Mutational analysis of an antibody Fv designed against an AlpA family protein

The target was an AlpA family phage regulatory protein from Hyphomicrobiales, represented by this sequence: MLPFAPKVRCKLSNKLPETGFVRLKSIIGPTGPIPISKSSWWKGIREGRFPPPQKLGPRTSVWPVESIRDLIEKHTVK

The starting Fv, numbered sequentially along each of its heavy and light chains, was: VH: QVKLVQSGAEVKKPGASVKVSCKASGYTFTKYYAAWVRQAPGQGLEWIGEIDPEDGKTNYAQKFQGRATMTADTSTSTVYMELSSLRSEDTAVYYCARATLFLGMMDVWGQGTTVTVSS VL: DIQMTQSPSSLSASVGDRVTITCQASQDINYYLNWYQQKPGKAPKLLIYYANNLQSGVPSRFSGSGSGTDYTFTISSLQPEDIATYYCQQSRYSPYTFGGGTKVEIK

In silico complex, binder last:
């Protein structure tokens, strides 16, 4: 959770499932807590700023929910 | 090409300080942490700390708190690590590395700087 | 601080053997686990990050797996150039501690 004076304010992380995995729509805006574009998300993954996905199948990318919470809590979204 | 080039070997007496430099090139300096890791002869890797070059914020392992000082100069893309009150057990190779902001992986390393502390 | 217990401390294997190295963290590190290779006289080199992601340019015989506190590094078919010491590192909570290392030799 970001402090009240941050440049970027994430939506509350308690809207994510407590455990398990989430799909991209649950991570980034407008339906997710991190207000960035899809292209910025994948760029961040390539640059090691965001967690890479796990694959459930050949076209199914998911992320551990705890990693998304950690991202929000560390205030590493720049 | 991304690279980190460190300053040369140092020989110091106990009680002295050493300052090692690490010059970065080939990437946006302020978009990565710079980390410092040391390795005593025949021993494993030991994380010392890191600095965010964008704002100068540092984070040190408790063992080095008060003795290690990291600084960054964005105009020269150079990070520095100073270790004070040197002891013989500080004899080691000191590495700088670029660390990613979230995953913390050290994907590019300097060549290492040998610091020898002897009486 | 998170303690990283790496096993074994050394091993000797033949070319072509499957080699397995383990790391156990003193608390949950949620896939924030990196593996490095260090050859004598050289800086460490990143091989695997975030438990199971292969760094660019690293041969596919190297792999990682695990979750929670228990992580495994595997060389599927050991090659002569794989003689090195291997280190795990957790990167979830500062200080970002390393395991004690595993020295891999060819017998």
């Amino acid at each position: 959770m970001l402090p009240f004076a941050p440049k970027v304010r994430c939506k509350l992380s308690n809207k994510l499932p407590e455990t398990g995995f989430v799909r991209l729509k649950s991570i980034i805006g407008p339906t997710g807590p991190i207000p960035i574009s899809k292209s910025s998300w994948w760029k961040g993954i390539r640059e090691g700023r965001f967690p890479p996905p796990q694959k459930l199948g050949p076209r199914t990318s998911v992320w551990p929910v705890e990693s998304i919470r950690d991202l929000i809590e560390k205030h590493t979204v720049k | 090409q991304v690279k980190l080039v460190q300053s040369g070997a140092e020989v110091k007496k106990p009680g002295a300080s050493v300052k090692v430099s690490c010059k970065a090139s080939g990437y946006t300096f302020t978009k990565y942490y710079a980390a410092w890791v040391r390795q005593a002869p025949g021993q494993g890797l030991e994380w010392i700390g890191e600095i965010d070059p964008e704002d100068g914020k540092t984070n040190y392992a408790q063992k080095f708190q008060g003795r290690a000082t990291m600084t960054a100069d964005t105009s020269t893309s150079t990070v520095y690590m100073e270790l004070s009150s040197l002891r013989s057990e500080d004899t080691a190779v000191y590495y700088c590395a670029r660390a990613t902001l979230f995953l913390g992986m050290m994907d590019v390393w300097g060549q290492g700087t040998t610091v020898t502390v002897s009486s | 601080d998170i303690q990283m217990t790496q096993s074994p401390s050394s091993l000797s294997a033949s070319v072509g053997d499957r080699v397995t190295i383990t790391c156990q963290a003193s608390q949950d590190i949620n896939y924030y686990l990196n593996w490095y290779q260090q050859k004598p006289g050289k800086a460490p080199k990143l091989l695997i990050y975030y438990a199971n992601n292969l760094q660019s340019g690293v041969p596919s015989r190297f792999s990682g797996s695990g979750s929670g506190t228990d992580y495994t590094f595997t060389i599927s078919s050991l090659q002569p150039e794989d003689i090195a010491t291997y280190y795990c590192q957790q990167s979830r909570y500062s200080p970002y501690t390393f395991g004690g290392g595993t020295k891999v030799e060819i017998k």

All structures and binding effects described here were computed rather than measured, and remain predictions however plausible they seem.

The first candidate combined heavy Lys57→Glu in CDR-H2 with heavy Leu103→Ile in CDR-H3. Neither original residue had assignable contacts, because the starting design could not be placed reliably on the target. The candidate underperformed the starting design in silico. Its placement was equally uncertain, leaving no structural explanation for the effect of the charge reversal or the altered branching.

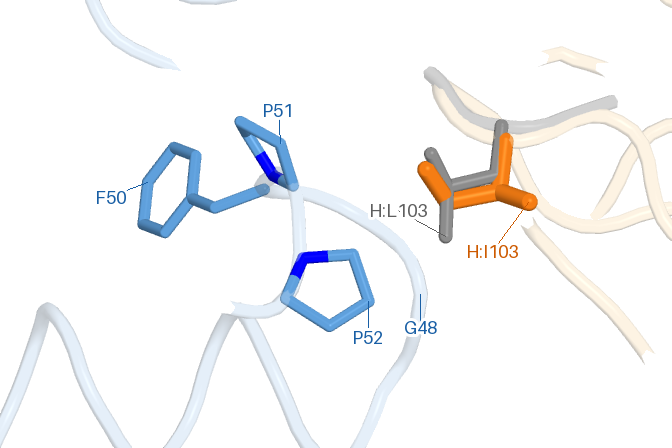
Heavy Leu103→Ile near target Gly48, Phe50, Pro51 and Pro52, with the old side chain in gray, the new in orange and the target's residues in blue. Throughout, dashed lines are the polar contacts of just the one model drawn; the text goes by what most predictions agree on, which may be fewer bonds.

Heavy Leu101→Met in CDR-H3 was next paired with light Tyr50→Gly in CDR-L2, again at positions without defined contacts. This pair also underperformed in silico, and the starting design remained the running best. No dependable binding mode emerged. Glycine removes an aromatic surface and loosens the backbone, but whether either mattered could not be determined.

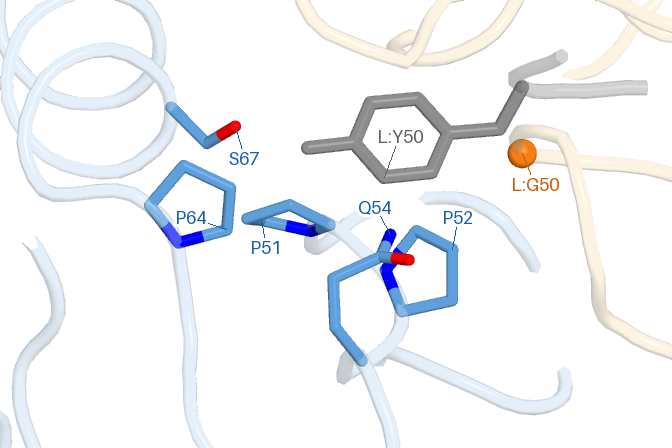
Light Tyr50→Gly with target Pro51, Pro52, Gln54, Pro64 and Ser67.

The third candidate carried heavy Phe102→Ile and heavy Gly104→Ser, at CDR-H3 positions whose partners were likewise unknown. In silico it underperformed the starting design and was set aside. The complex was still unresolved, so contacts could not account for the decline.

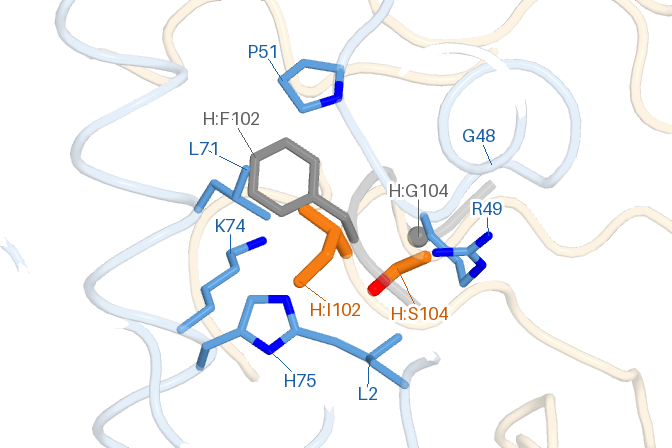
Heavy Phe102→Ile and Gly104→Ser with target residues including Gly48, Arg49, Pro51, Leu71 and Lys74.

Heavy Thr100→His in CDR-H3 was then introduced with light Tyr32→Ser in CDR-L1, neither original residue having an established partner. The candidate outperformed the starting design in silico and became the running best. A defined complex now appeared, in which heavy His100 hydrogen-bonded to the backbone of target Glu47 and lay against Gly48, while light Ser32 made no persistent contact. The imidazole may have reached backbone that threonine could not, or removing the tyrosine may have allowed a closer approach; the two effects were not separated.

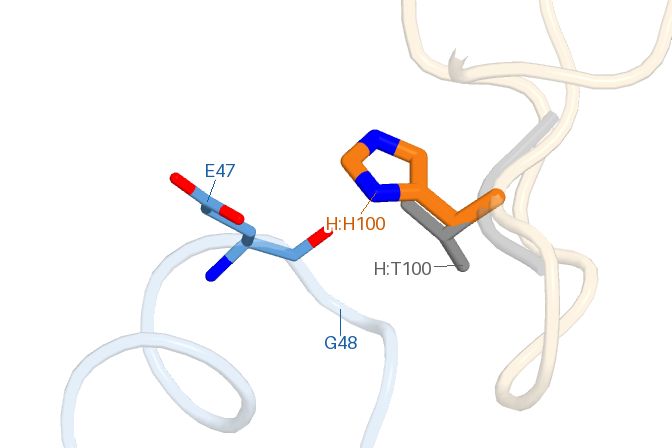
Heavy Thr100→His beside target Glu47 and Gly48.

On this background, light Asn52→Leu replaced a CDR-L2 residue that had no lasting contact with the target. The single mutation outperformed the running best in silico and was carried forward. Light Leu52 rested against Gln54 on a strand of the target. Leucine probably covered the nonpolar part of the glutamine side chain, adding buried surface where asparagine had offered little.

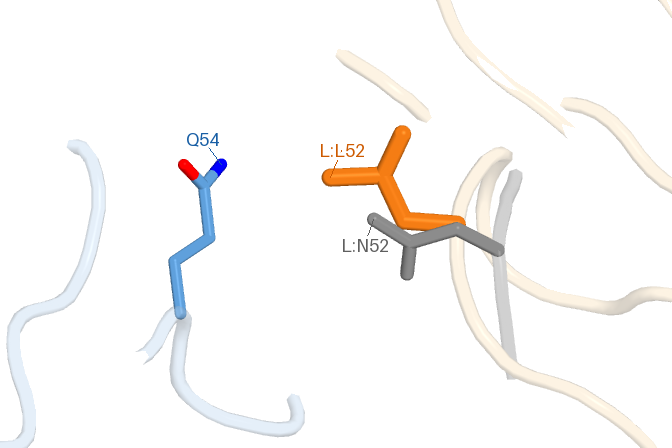
Light Asn52→Leu beside target Gln54.

The following candidate joined heavy Glu54→Trp in CDR-H2 to heavy Gly104→Ser in CDR-H3. Neither original residue engaged the target consistently. Together the mutations outperformed the running best in silico, and both were retained. Heavy Trp54 only grazed target Lys78 and heavy Ser104 formed no stable contact, so the contacts explained little of the gain. Serine might have restricted the loop's flexibility, although it had also been present in the third candidate, which underperformed.

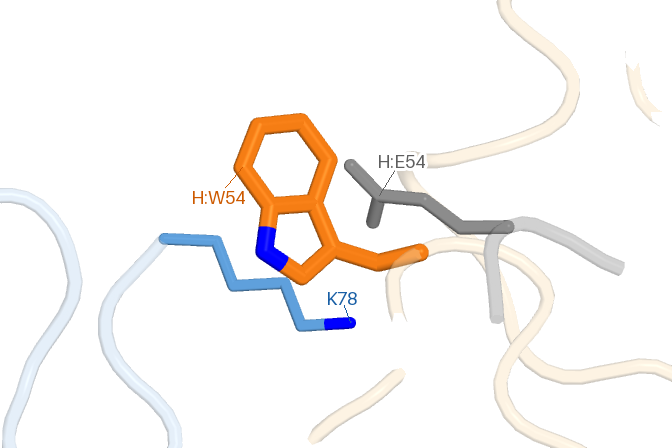
Heavy Glu54→Trp near target Lys78.

Heavy Met105→Gln in CDR-H3 was tested alongside light Tyr96→His in CDR-L3. The methionine had no regular target partner, and the tyrosine brushed target Lys74. The combination underperformed in silico and was not kept. Neither new residue held a contact, but heavy His100 lost its hydrogen bond to the backbone of target Glu47, and heavy Leu103 lost both its backbone hydrogen bond and its packing with target Gly48. These indirect losses suggested that CDR-H3 had shifted.

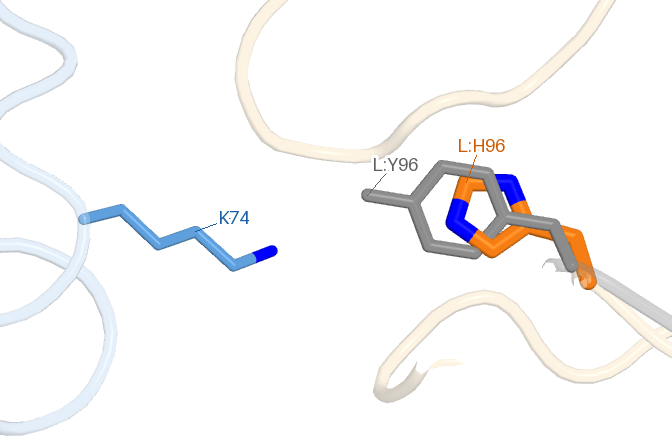
Light Tyr96→His near target Lys74.

The eighth candidate altered adjacent residues through light Tyr49→Arg, in the framework, and light Tyr50→Pro. Light Tyr49 had touched target Pro52 marginally, whereas light Tyr50 had packed against target Pro51 and Pro52 and hydrogen-bonded to Ser67. It underperformed the running best by a wide margin in silico and could no longer be placed with confidence. Aromatic rings pack well against prolines, and removing both rings, while adding a charge and a backbone constraint, plausibly dismantled this patch.

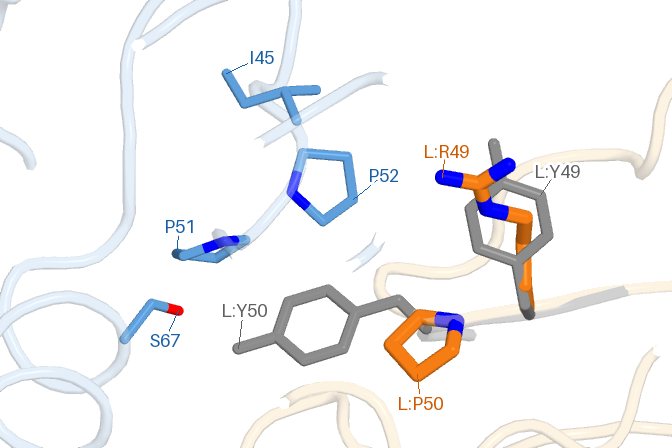
Light Tyr49→Arg and Tyr50→Pro, laid onto the earlier design's pose, with target Ile45, Pro51, Pro52 and Ser67.

Light Tyr96→His was then examined alone, at the position that lightly touched target Lys74. The candidate was roughly level with the running best in silico and did not replace it. Histidine gave up that glancing contact, which evidently contributed little. By inference, the seventh candidate's decline arose from heavy Met105→Gln in that background, or from the two mutations together.

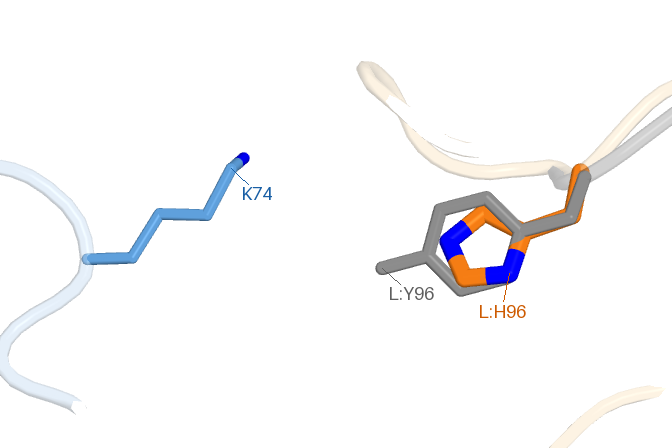
Light Tyr96→His, as a single mutation, near target Lys74.

Heavy Thr30→Tyr in CDR-H1 was combined with light Asn30→Thr in CDR-L1. The heavy threonine had just reached target Lys78, while the light asparagine lay against target Glu66 and hydrogen-bonded to Ser67. A large underperformance followed in silico, and both mutations were discarded. Heavy Tyr30 found no steady partner. Light Thr30 still packed against Glu66 but lacked the bond to Ser67, and the salt bridge from light Arg92 to target Glu66 disappeared. The shorter, branched threonine may have been unable to support this polar network, though the heavy mutation could have contributed.

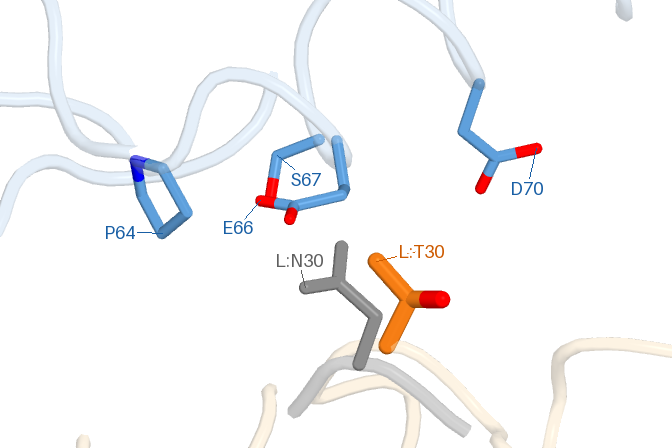
Light Asn30→Thr with target Pro64, Glu66, Ser67 and Asp70.

The next candidate introduced heavy Leu103→Phe and light Tyr50→Phe. The leucine had formed a backbone hydrogen bond with target Gly48 and packed against Gly48 and Pro52; the tyrosine had contacted target Pro51, Pro52 and Ser67. Although chemically conservative, the pair greatly underperformed the running best in silico. No reliable complex remained. Phenylalanine at light 50 lacks the hydroxyl that probably bonded to Ser67, and at heavy 103 it may have been too bulky; either could have been responsible.

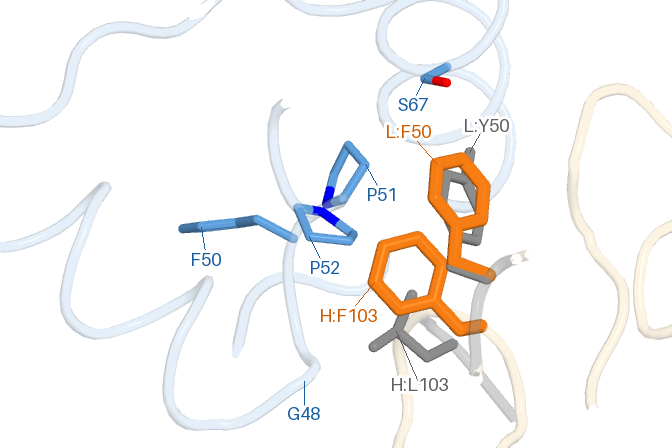
Heavy Leu103→Phe and light Tyr50→Phe, laid onto the earlier design's pose, with target Gly48, Phe50, Pro51, Pro52 and Ser67.

Heavy Asp52→Tyr in CDR-H2 was paired with heavy Phe102→Asp. The aspartate had formed a salt bridge with target Lys78. The phenylalanine had packed among target Arg49, Phe50, Pro51, Asp70, Leu71 and Lys74, with its backbone bonded to that of Gly48. In silico the candidate underperformed severely and was rejected. Heavy Tyr52 made no lasting contact. Heavy Asp102 kept the Gly48 bond and Arg49 packing and gained a salt bridge and a backbone hydrogen bond with Lys74, but lost the remaining packing; light Arg92 also lost its salt bridge to target Glu66. The new ion pair apparently could not compensate for a vacated, largely hydrophobic pocket and the broken salt bridges.

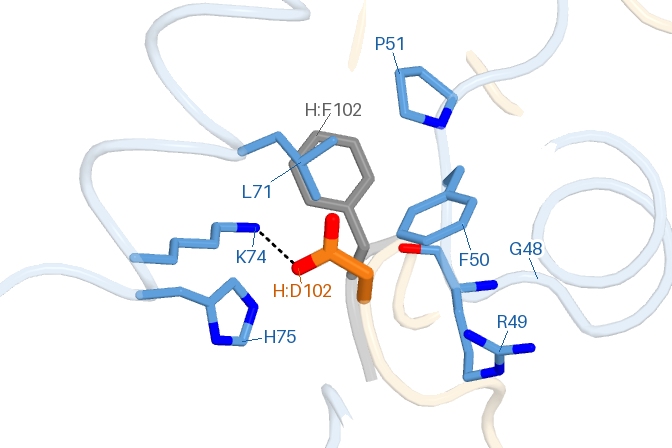
Heavy Phe102→Asp with target residues including Gly48, Arg49, Phe50, Pro51, Leu71 and Lys74.

Light Tyr50→Gln was next accompanied by light Ser91→Asp in CDR-L3. The tyrosine had bridged the target's Pro51, Pro52 and Ser67, and the serine had skimmed target Lys74. This candidate, too, underperformed heavily in silico, leaving the running best unchanged. Its binding mode was indeterminate. Glutamine can form hydrogen bonds but offers the prolines no ring, and the aspartate may have brought an unfavorable charge near the target's acidic helix.

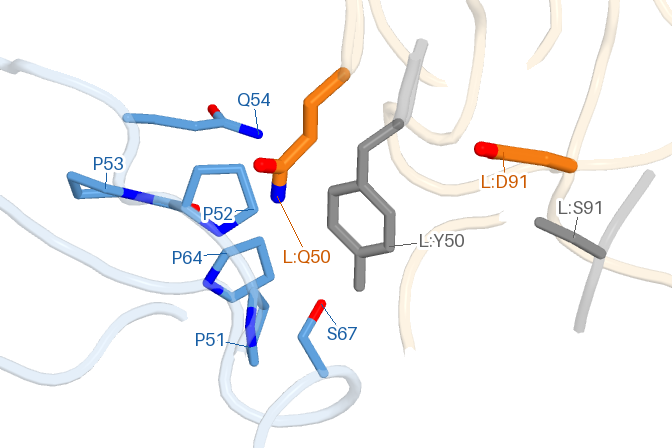
Light Tyr50→Gln and Ser91→Asp with target residues including Pro51, Pro52, Gln54, Pro64 and Ser67.

Heavy Leu103→Phe was revisited together with light Leu52→Glu. The heavy leucine had contacted target Gly48 and Pro52, and the light leucine had covered target Gln54. The running best far outperformed this candidate in silico and was retained. Once more, no credible placement was found. The recurrence with heavy Phe103 was consistent with crowding at that position, although replacing the nonpolar contact at light 52 with a carboxylate was another possible cause.

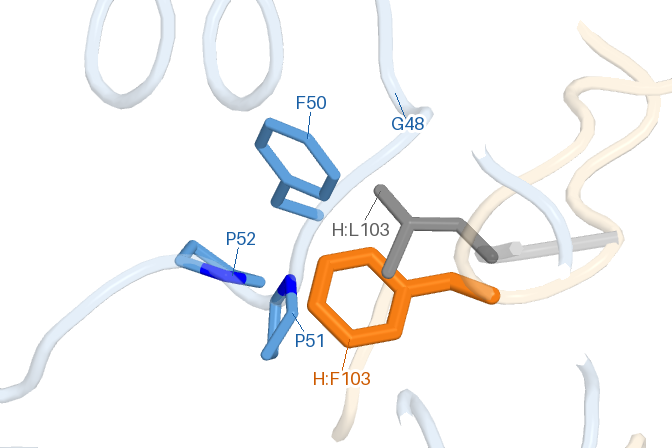
Heavy Leu103→Phe, laid onto the earlier design's pose, with target Gly48, Phe50, Pro51 and Pro52.

Heavy Leu103→Ala was then combined with heavy Met105→Gln. The leucine had supplied a backbone hydrogen bond to target Gly48 and packing against Gly48 and Pro52, whereas the methionine had no consistent contact. The candidate outperformed the running best in silico and took its place. Neither new residue engaged the target steadily, but heavy Leu101 gained a backbone hydrogen bond with Gly48. A smaller residue at 103 may have let CDR-H3 settle differently, in keeping with the poorer results of candidates bearing isoleucine or phenylalanine there. Since heavy Gln105 had earlier accompanied a decline, its effect probably depended on context, and neither mutation could be credited alone.

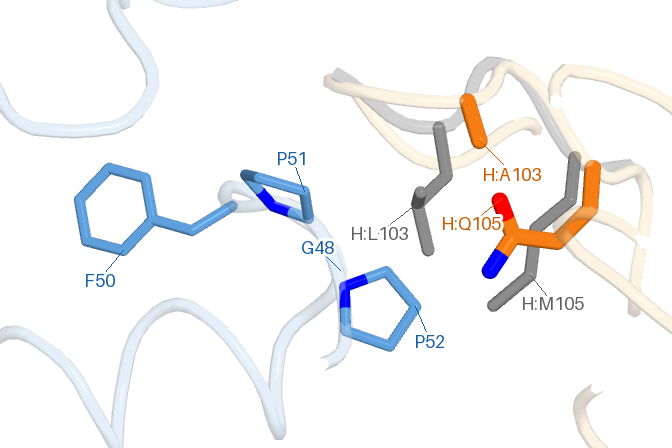
Heavy Leu103→Ala and Met105→Gln with target Gly48, Phe50, Pro51 and Pro52.

Heavy Asp52→Leu and light Tyr50→Trp were applied to this design, in which the aspartate marginally touched target Met1 and the tyrosine packed against target Pro52 and hydrogen-bonded to Ser67. The pair underperformed substantially in silico and was not adopted. Heavy Leu52 had no stable partner. Light Trp50 packed against Pro51 and Pro52 without bonding to Ser67, and heavy Lys31 lost its salt bridge to target Glu47. A larger ring thus seemed an inadequate substitute for tyrosine, although the heavy mutation may have shared responsibility.

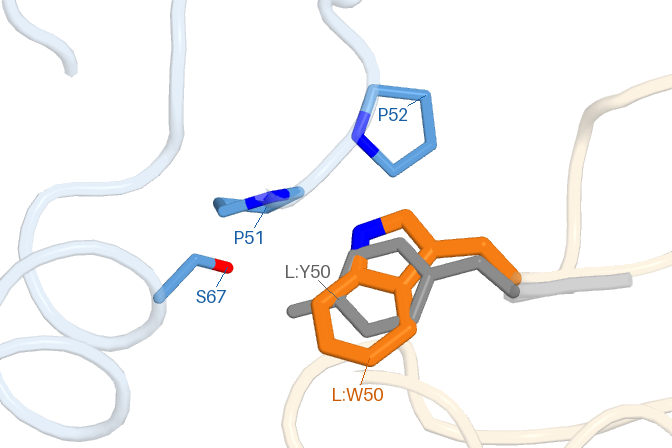
Light Tyr50→Trp with target Pro51, Pro52 and Ser67.

The best design overall was therefore the fifteenth candidate, which far outperformed the starting design in silico and had a confidently predicted interface. It carried heavy Glu54→Trp, Thr100→His, Leu103→Ala, Gly104→Ser and Met105→Gln, together with light Tyr32→Ser and Asn52→Leu.

Its sequence was: VH: QVKLVQSGAEVKKPGASVKVSCKASGYTFTKYYAAWVRQAPGQGLEWIGEIDPWDGKTNYAQKFQGRATMTADTSTSTVYMELSSLRSEDTAVYYCARAHLFASQMDVWGQGTTVTVSS VL: DIQMTQSPSSLSASVGDRVTITCQASQDINYSLNWYQQKPGKAPKLLIYYALNLQSGVPSRFSGSGSGTDYTFTISSLQPEDIATYYCQQSRYSPYTFGGGTKVEIK

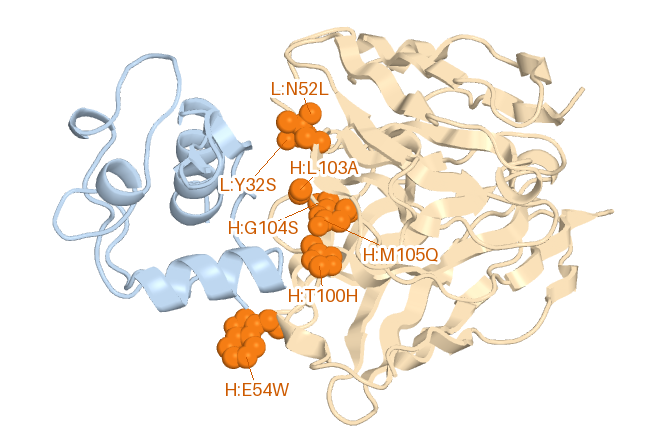
The whole final complex, with the target in pale blue, the binder in pale orange and side chains that differ from the start as orange spheres.

Taken together, the predictions favored a binder that engaged the target's Gly48 to Pro52 loop and the helix spanning Glu66 to Lys74. In the heavy chain, this meant His100 against target Gly48, the backbones of Leu101 and Phe102 hydrogen-bonded to that glycine, and an aromatic ring at 102 filling the pocket around target Phe50, Pro51 and Leu71. A small residue at heavy 103 was favored in combination with Gln105. Heavy Lys31 paired with target Glu47, despite lying near the like charge of target Lys43.

In the light chain, the predictions favored tyrosine at 50, providing both a ring for target Pro52 and a hydrogen bond to Ser67, with Tyr49 and Asn53 also against that proline. Light Tyr31 covered target Gln54 and Pro64, and a nonpolar leucine at light 52 added packing on Gln54. The acidic helix face was matched by light Asn30, contacting target Glu66 and Ser67, and light Arg92, pairing with Glu66 and Asp70. The changes to avoid, with the caveat that each was tested only in a pair, were added bulk at heavy 103, charge at heavy 102 or light 52, hydrophobic replacement of heavy Asp52, and any substitution of light Asn30 or Tyr50 that gave up the hydrogen bond to target Ser67.